# Designing a nanobody against a cyanobacterial polyketide cyclase

A surface rich in leucine and aromatic side chains gives a binder plenty of nonpolar area to bury but few polar groups to fix its orientation. That is the problem at this largely helical site on a polyketide cyclase from Cyanophyceae.

Target sequence: MAHYNFITVWDIDAPIEDVWEQLIHSEDWPQWWPAVQSVIELEKGDEQGIGNIREYHWKTPLSYALSFKTRLVRIEPPILIEGIASGEVEGKGIWELQSIPKGTRVHYYWTVVTTKLWMNLLALLLKPLMEWNHNATMRQGAQGLSQRMDTEVTCQEMADS

Starting nanobody (VHH): QVQLQESGGGLVQAGDSLRLSCTTSGSISSFLAVGWFRQAPGEEREFGASIIFDGRTRYADSVKGRFTISRDNAKNTVYLQMNSLKAEDTAVYYCAAARIAKDTEGPLALYWGQGTQVTVSS

Structures and outcomes here are all predictions from a model, and none has been checked by experiment. Residues are numbered sequentially along each chain, without an antibody numbering scheme. Each candidate changes the nanobody and is compared with the template, the best design up to that point.

## CDR2 and the base of CDR3

The first candidate combines R58W and A96L. In CDR2, Arg58 hydrogen-bonds to the backbone of the target's Leu124 and rests against Pro128, while Ala96 in CDR3 only grazes its Leu125. When these changes enter the template, predicted binding is weakened. The model cannot place the complex reliably, so a lost hydrogen bond and crowding by larger side chains are only possible explanations.

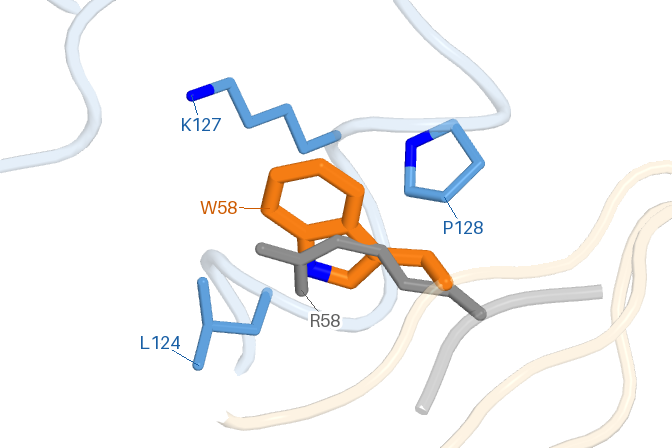
R58W beside the target's Leu124, Lys127 and Pro128, with the old side chain gray, the new one orange and target residues blue. These views use one predicted model apiece and draw its polar contacts as dashes; a bond that most other predictions lack is treated as absent in the text.

L110H replaces a CDR3 leucine that lies against the target's Trp118 and Leu122. The computed effect on binding is favorable, and this candidate becomes the template. His110 keeps the Leu122 contact but gives up Trp118. A partly polar ring may suit the edge of the patch, though the contacts alone do not explain the gain.

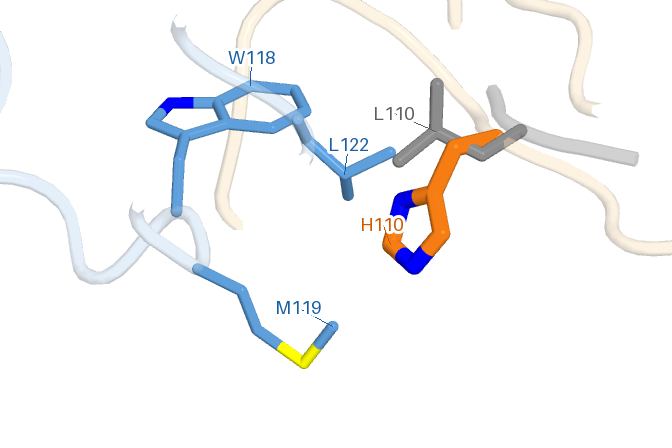
L110H with the target's Trp118, Met119 and Leu122.

F53P and R58K both alter CDR2, where Phe53 covers the target's Leu129 and Trp132 and Arg58 meets its Pro128. After these changes, the binder is expected to hold on far more loosely than the template does. No dependable binding geometry emerges. Proline removes an aromatic surface and constrains the backbone, a plausible cause, but the lysine may contribute too.

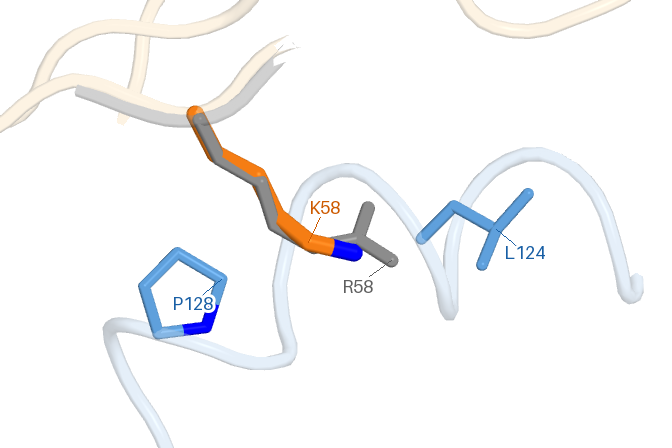
R58K laid onto the earlier design's pose, near the target's Leu124 and Pro128.

A98W and H110W put two tryptophans into CDR3. Ala98 just brushes the target's Leu125 and Leu126, and His110 sits on its Leu122. The model reports severely impaired binding. It finds no convincing arrangement for the complex, perhaps because one or both large rings lack room against the helix.

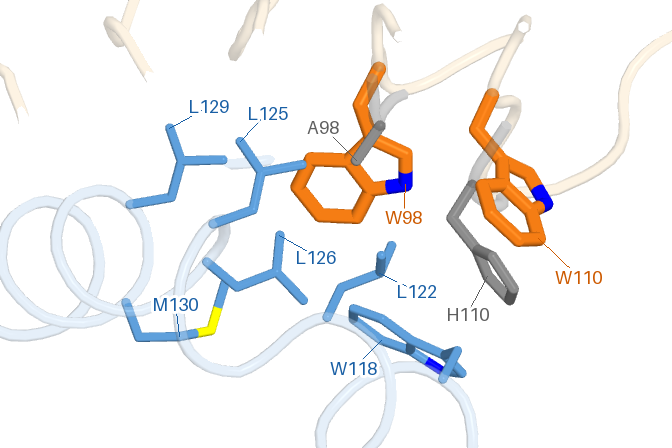
A98W and H110W with the target's Trp118, Leu122, Leu125, Leu126, Leu129 and Met130.

## The middle of CDR3 and the CDR2 face

T104R and L108F change a threonine with no lasting target contact and a leucine that touches the target's Leu126. For this binder, the pair is predicted to help binding, and both changes join the template. Phe108 reaches across the target's Tyr64, Trp118, Leu126, Leu129 and Met130, and the binder's Arg58 gains contact with the target's Lys127. Arg104 still makes no consistent contact. The ring filling a nonpolar hollow is the likelier reason, although neither change is tested alone.

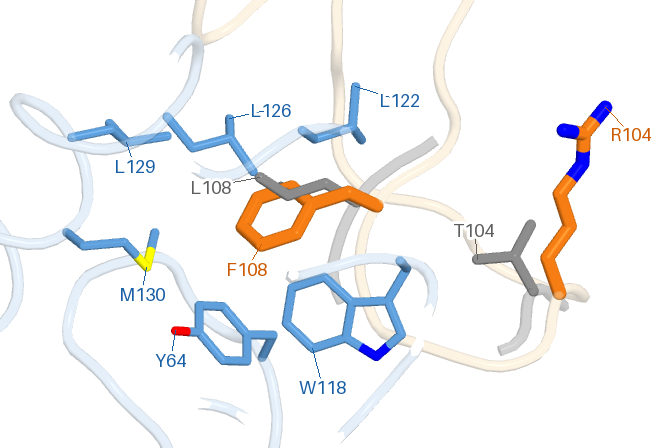
L108F and T104R with the target's Tyr64, Trp118, Leu122, Leu126, Leu129 and Met130.

I52W comes with P107M. Ile52 in CDR2 nestles against the target's Pro128 and Leu129, and Pro107 in CDR3 against its Tyr64 and Trp118. In the model, these changes likely disfavor complex formation, and strongly. The binder's placement becomes uncertain. Tryptophan may be too bulky here, and losing the proline could loosen CDR3.

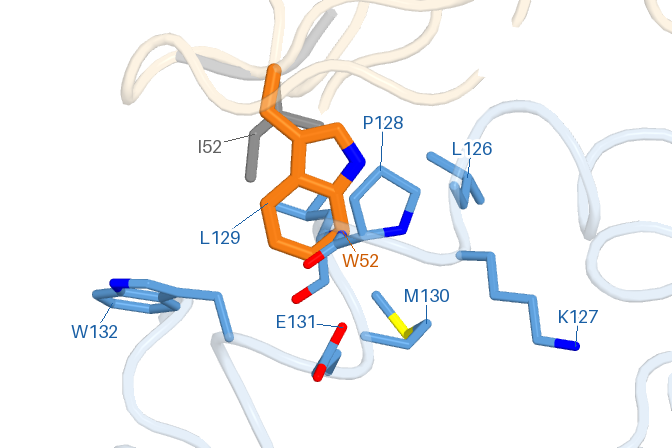
I52W laid onto the earlier design's pose, beside target residues Leu126 through Trp132.

I52M and A97N replace that same isoleucine and a CDR3 alanine in marginal contact with the target's Leu125. With both in the template, modelled binding is greatly weakened. Met52 keeps the target's Pro128 and Leu129 and adds Trp132, while Asn97 remains marginal. Elsewhere, the binder's Ser50 loses the target's Leu125, and Arg58 parts from its like-charged Lys127. A flexible methionine or a poorly accommodated amide might unsettle the fit, but the contacts do not account for so large a drop.

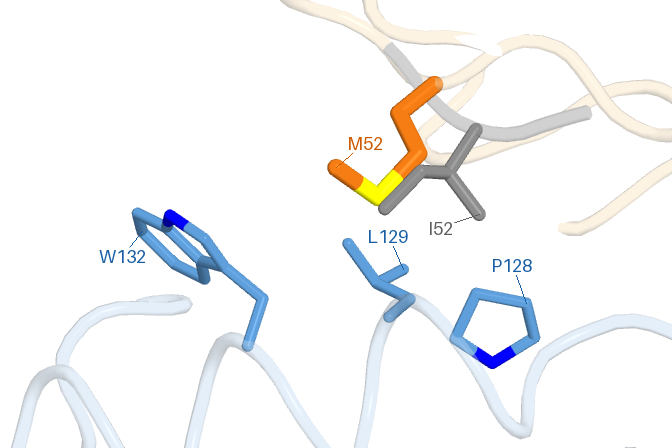
I52M with the target's Pro128, Leu129 and Trp132.

I52G and F108Q replace the isoleucine on the target's Pro128 and Leu129 and the ring spanning its Tyr64, Trp118, Leu126, Leu129 and Met130. The predicted effect on binding is very unfavorable. The model settles on no clear complex. Glycine has no side chain and glutamine is polar, so the likely cost is lost hydrophobic burial at one or both positions.

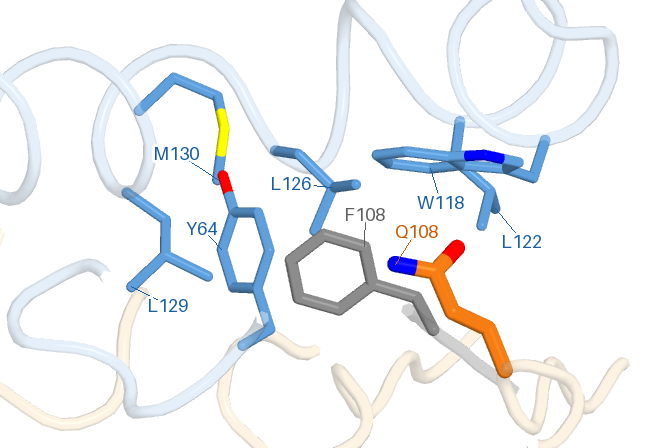
F108Q laid onto the earlier design's pose, among the target's Tyr64, Trp118, Leu122, Leu126, Leu129 and Met130.

S50N and D54S are polar swaps in CDR2, where Ser50 contacts the target's Leu125 and Asp54 skims its Trp132. Afterward, the binder is expected to hold on about as tightly as the template, which stays in place. Asn50 touches the target's Leu125 and Pro128 and hydrogen-bonds to the Leu125 backbone, while Ser54 has no persistent contact. The binder's Arg58 bonds to the backbone of the target's Leu124 and no longer has Lys127's positive charge nearby. The new hydrogen bonds may merely repay the cost of shedding water.

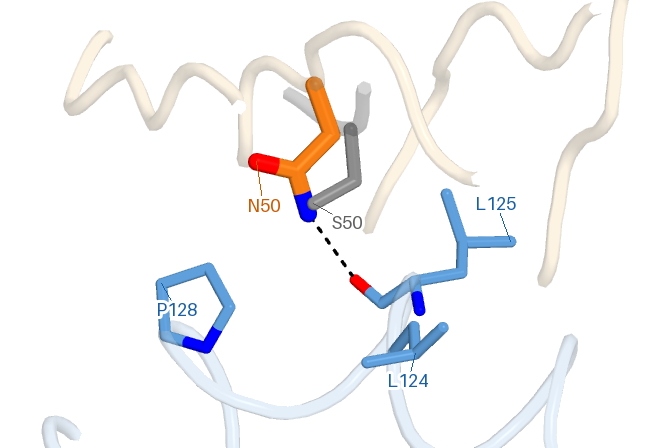
S50N with the target's Leu124, Leu125 and Pro128.

## CDR1 and the aromatic flanks

A33V and I100L alter a CDR1 alanine on the target's Leu125 and a CDR3 isoleucine that lightly touches its Leu62 and Tyr64. The model indicates improved binding, and both changes are carried into the template. Val33 stays on Leu125, and Leu100 makes firmer contact with Tyr64. The binder's Ile52 gains the target's Trp132, while Ser50 loses its Leu125. Modest nonpolar adjustments probably tighten the fit, but the credit cannot be divided.

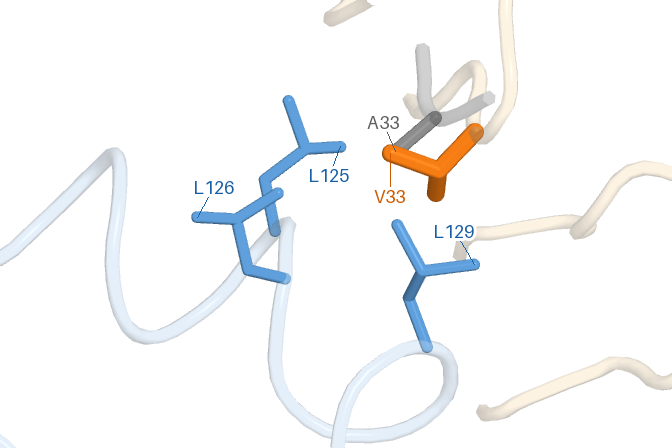
A33V with the target's Leu125, Leu126 and Leu129.

F53V and R56K shorten two CDR2 side chains. Phe53 now lies against the target's Leu62, Leu129 and Trp132, and Arg56 grazes its Glu131, Trp132 and Asn135. For this binder, the pair is predicted to hinder binding severely. Val53 makes no stable contact, and Lys56 only brushes Glu131. Valine seems too short to replace the ring, although the lysine's share is unknown.

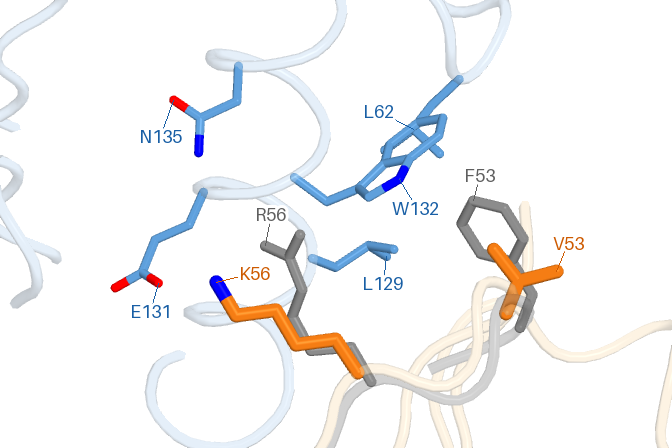
F53V and R56K with the target's Leu62, Leu129, Glu131, Trp132 and Asn135.

G106S and F108L change a CDR3 glycine with no regular target contact and the phenylalanine in the hollow around the target's Leu126. By the model's account, they likely disfavor complex formation. Ser106 just reaches the target's Trp118. Leu108 retains Trp118 and Leu126 but loses Tyr64, Leu129 and Met130, which suggests that leucine underfills the space.

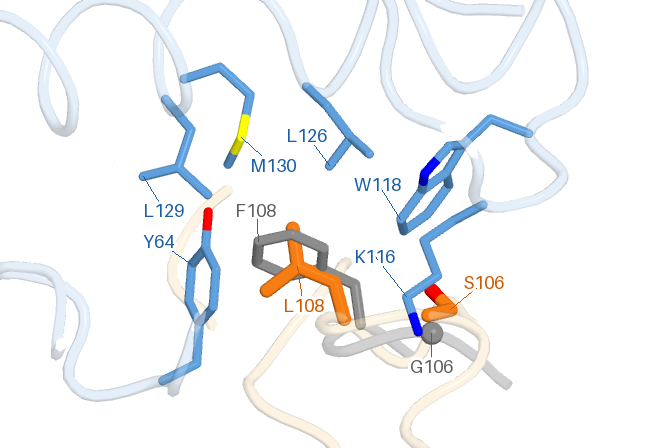
F108L and G106S with the target's Tyr64, Lys116, Trp118, Leu126, Leu129 and Met130.

G106S is also paired with F108H, replacing the same noncontacting glycine and broadly engaged ring. When these enter the template, computed binding is sharply weakened. No reliable pose results. Since the previous candidate shares Ser106, the steeper fall points to histidine, whose ring is probably too polar for this hollow.

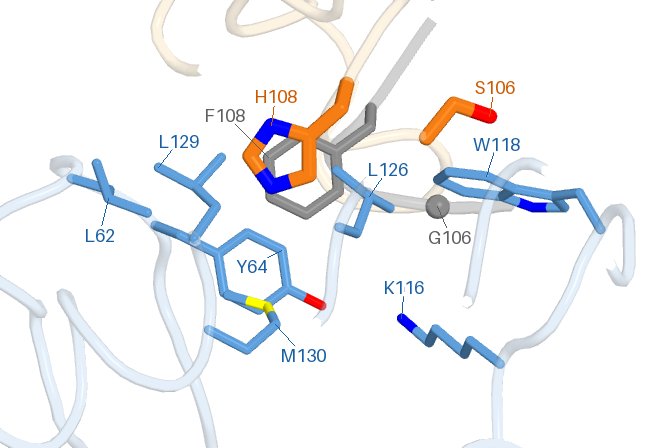
F108H and G106S with the target's Leu62, Tyr64, Lys116, Trp118, Leu126, Leu129 and Met130.

L32F and F53T affect two residues that meet the target's Leu129: Leu32 in CDR1, and Phe53, which also covers its Leu62 and Trp132. The predicted effect on binding is highly unfavorable. The model cannot position the binder with confidence. Threonine, like proline and valine, removes the ring at position 53, and the added phenylalanine may not fit or compensate.

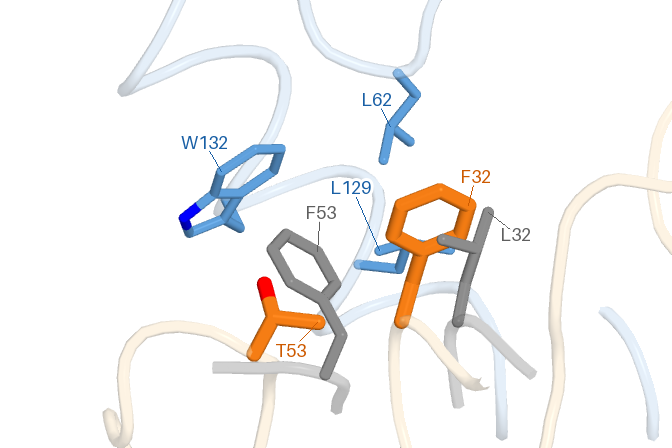
L32F and F53T with the target's Leu62, Leu129 and Trp132.

D54W and E105Y replace a CDR2 aspartate, now hydrogen-bonded to the target's Trp132, and a CDR3 glutamate without steady contact. After these changes, the binder is expected to grip much more loosely than the template. Trp54 lies on the target's Leu129 and Trp132, the binder's Phe53 loses Trp132, and Tyr105 finds no lasting partner. The new tryptophan may displace a useful neighbor as well as removing the hydrogen bond.

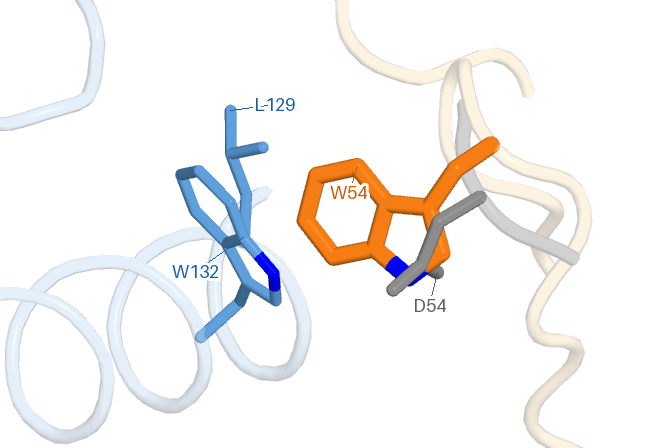
D54W with the target's Leu129 and Trp132.

## The whole interface

The best design carries A33V, I100L, T104R, L108F and L110H. It is predicted to bind far better than the starting nanobody, with moderate confidence in the modelled interface.

Final sequence: QVQLQESGGGLVQAGDSLRLSCTTSGSISSFLVVGWFRQAPGEEREFGASIIFDGRTRYADSVKGRFTISRDNAKNTVYLQMNSLKAEDTAVYYCAAARLAKDREGPFAHYWGQGTQVTVSS

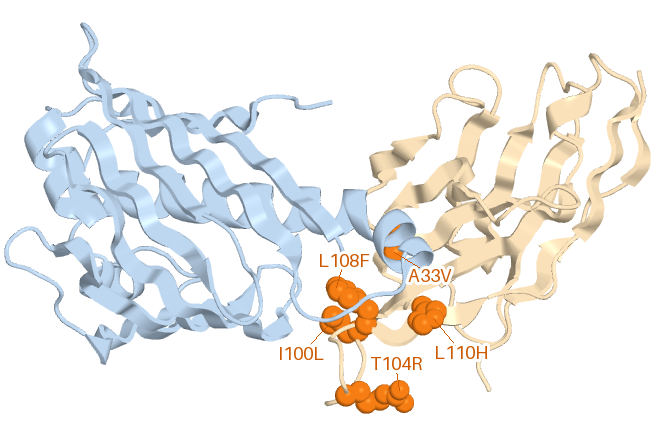
The final complex, with the target pale blue, the binder pale orange and side chains that differ from the start as orange spheres.

The predictions favor close nonpolar cover of the target's helical leucines, with a phenylalanine on each flank. The binder's Phe108 fills the hollow lined by the target's Tyr64, Trp118, Leu126, Leu129 and Met130, and Phe53 covers its Leu62, Leu129 and Trp132. Medium aliphatic side chains suit binder positions 32, 33, 52 and 100. Framework residues Phe37, Arg45, Phe47 and Trp112, never varied, together cover the target's Leu121, Leu124 and Leu125. Polar groups fit at the margins, with His110 on the target's Met119 and Leu122 and Asp54 bonded to its Trp132.

The predictions argue against smaller or polar residues at binder positions 53 and 108, against replacing Ile52, and against adding tryptophans simply to enlarge the interface. Most of this evidence comes from paired changes, so advice on any single position remains an inference.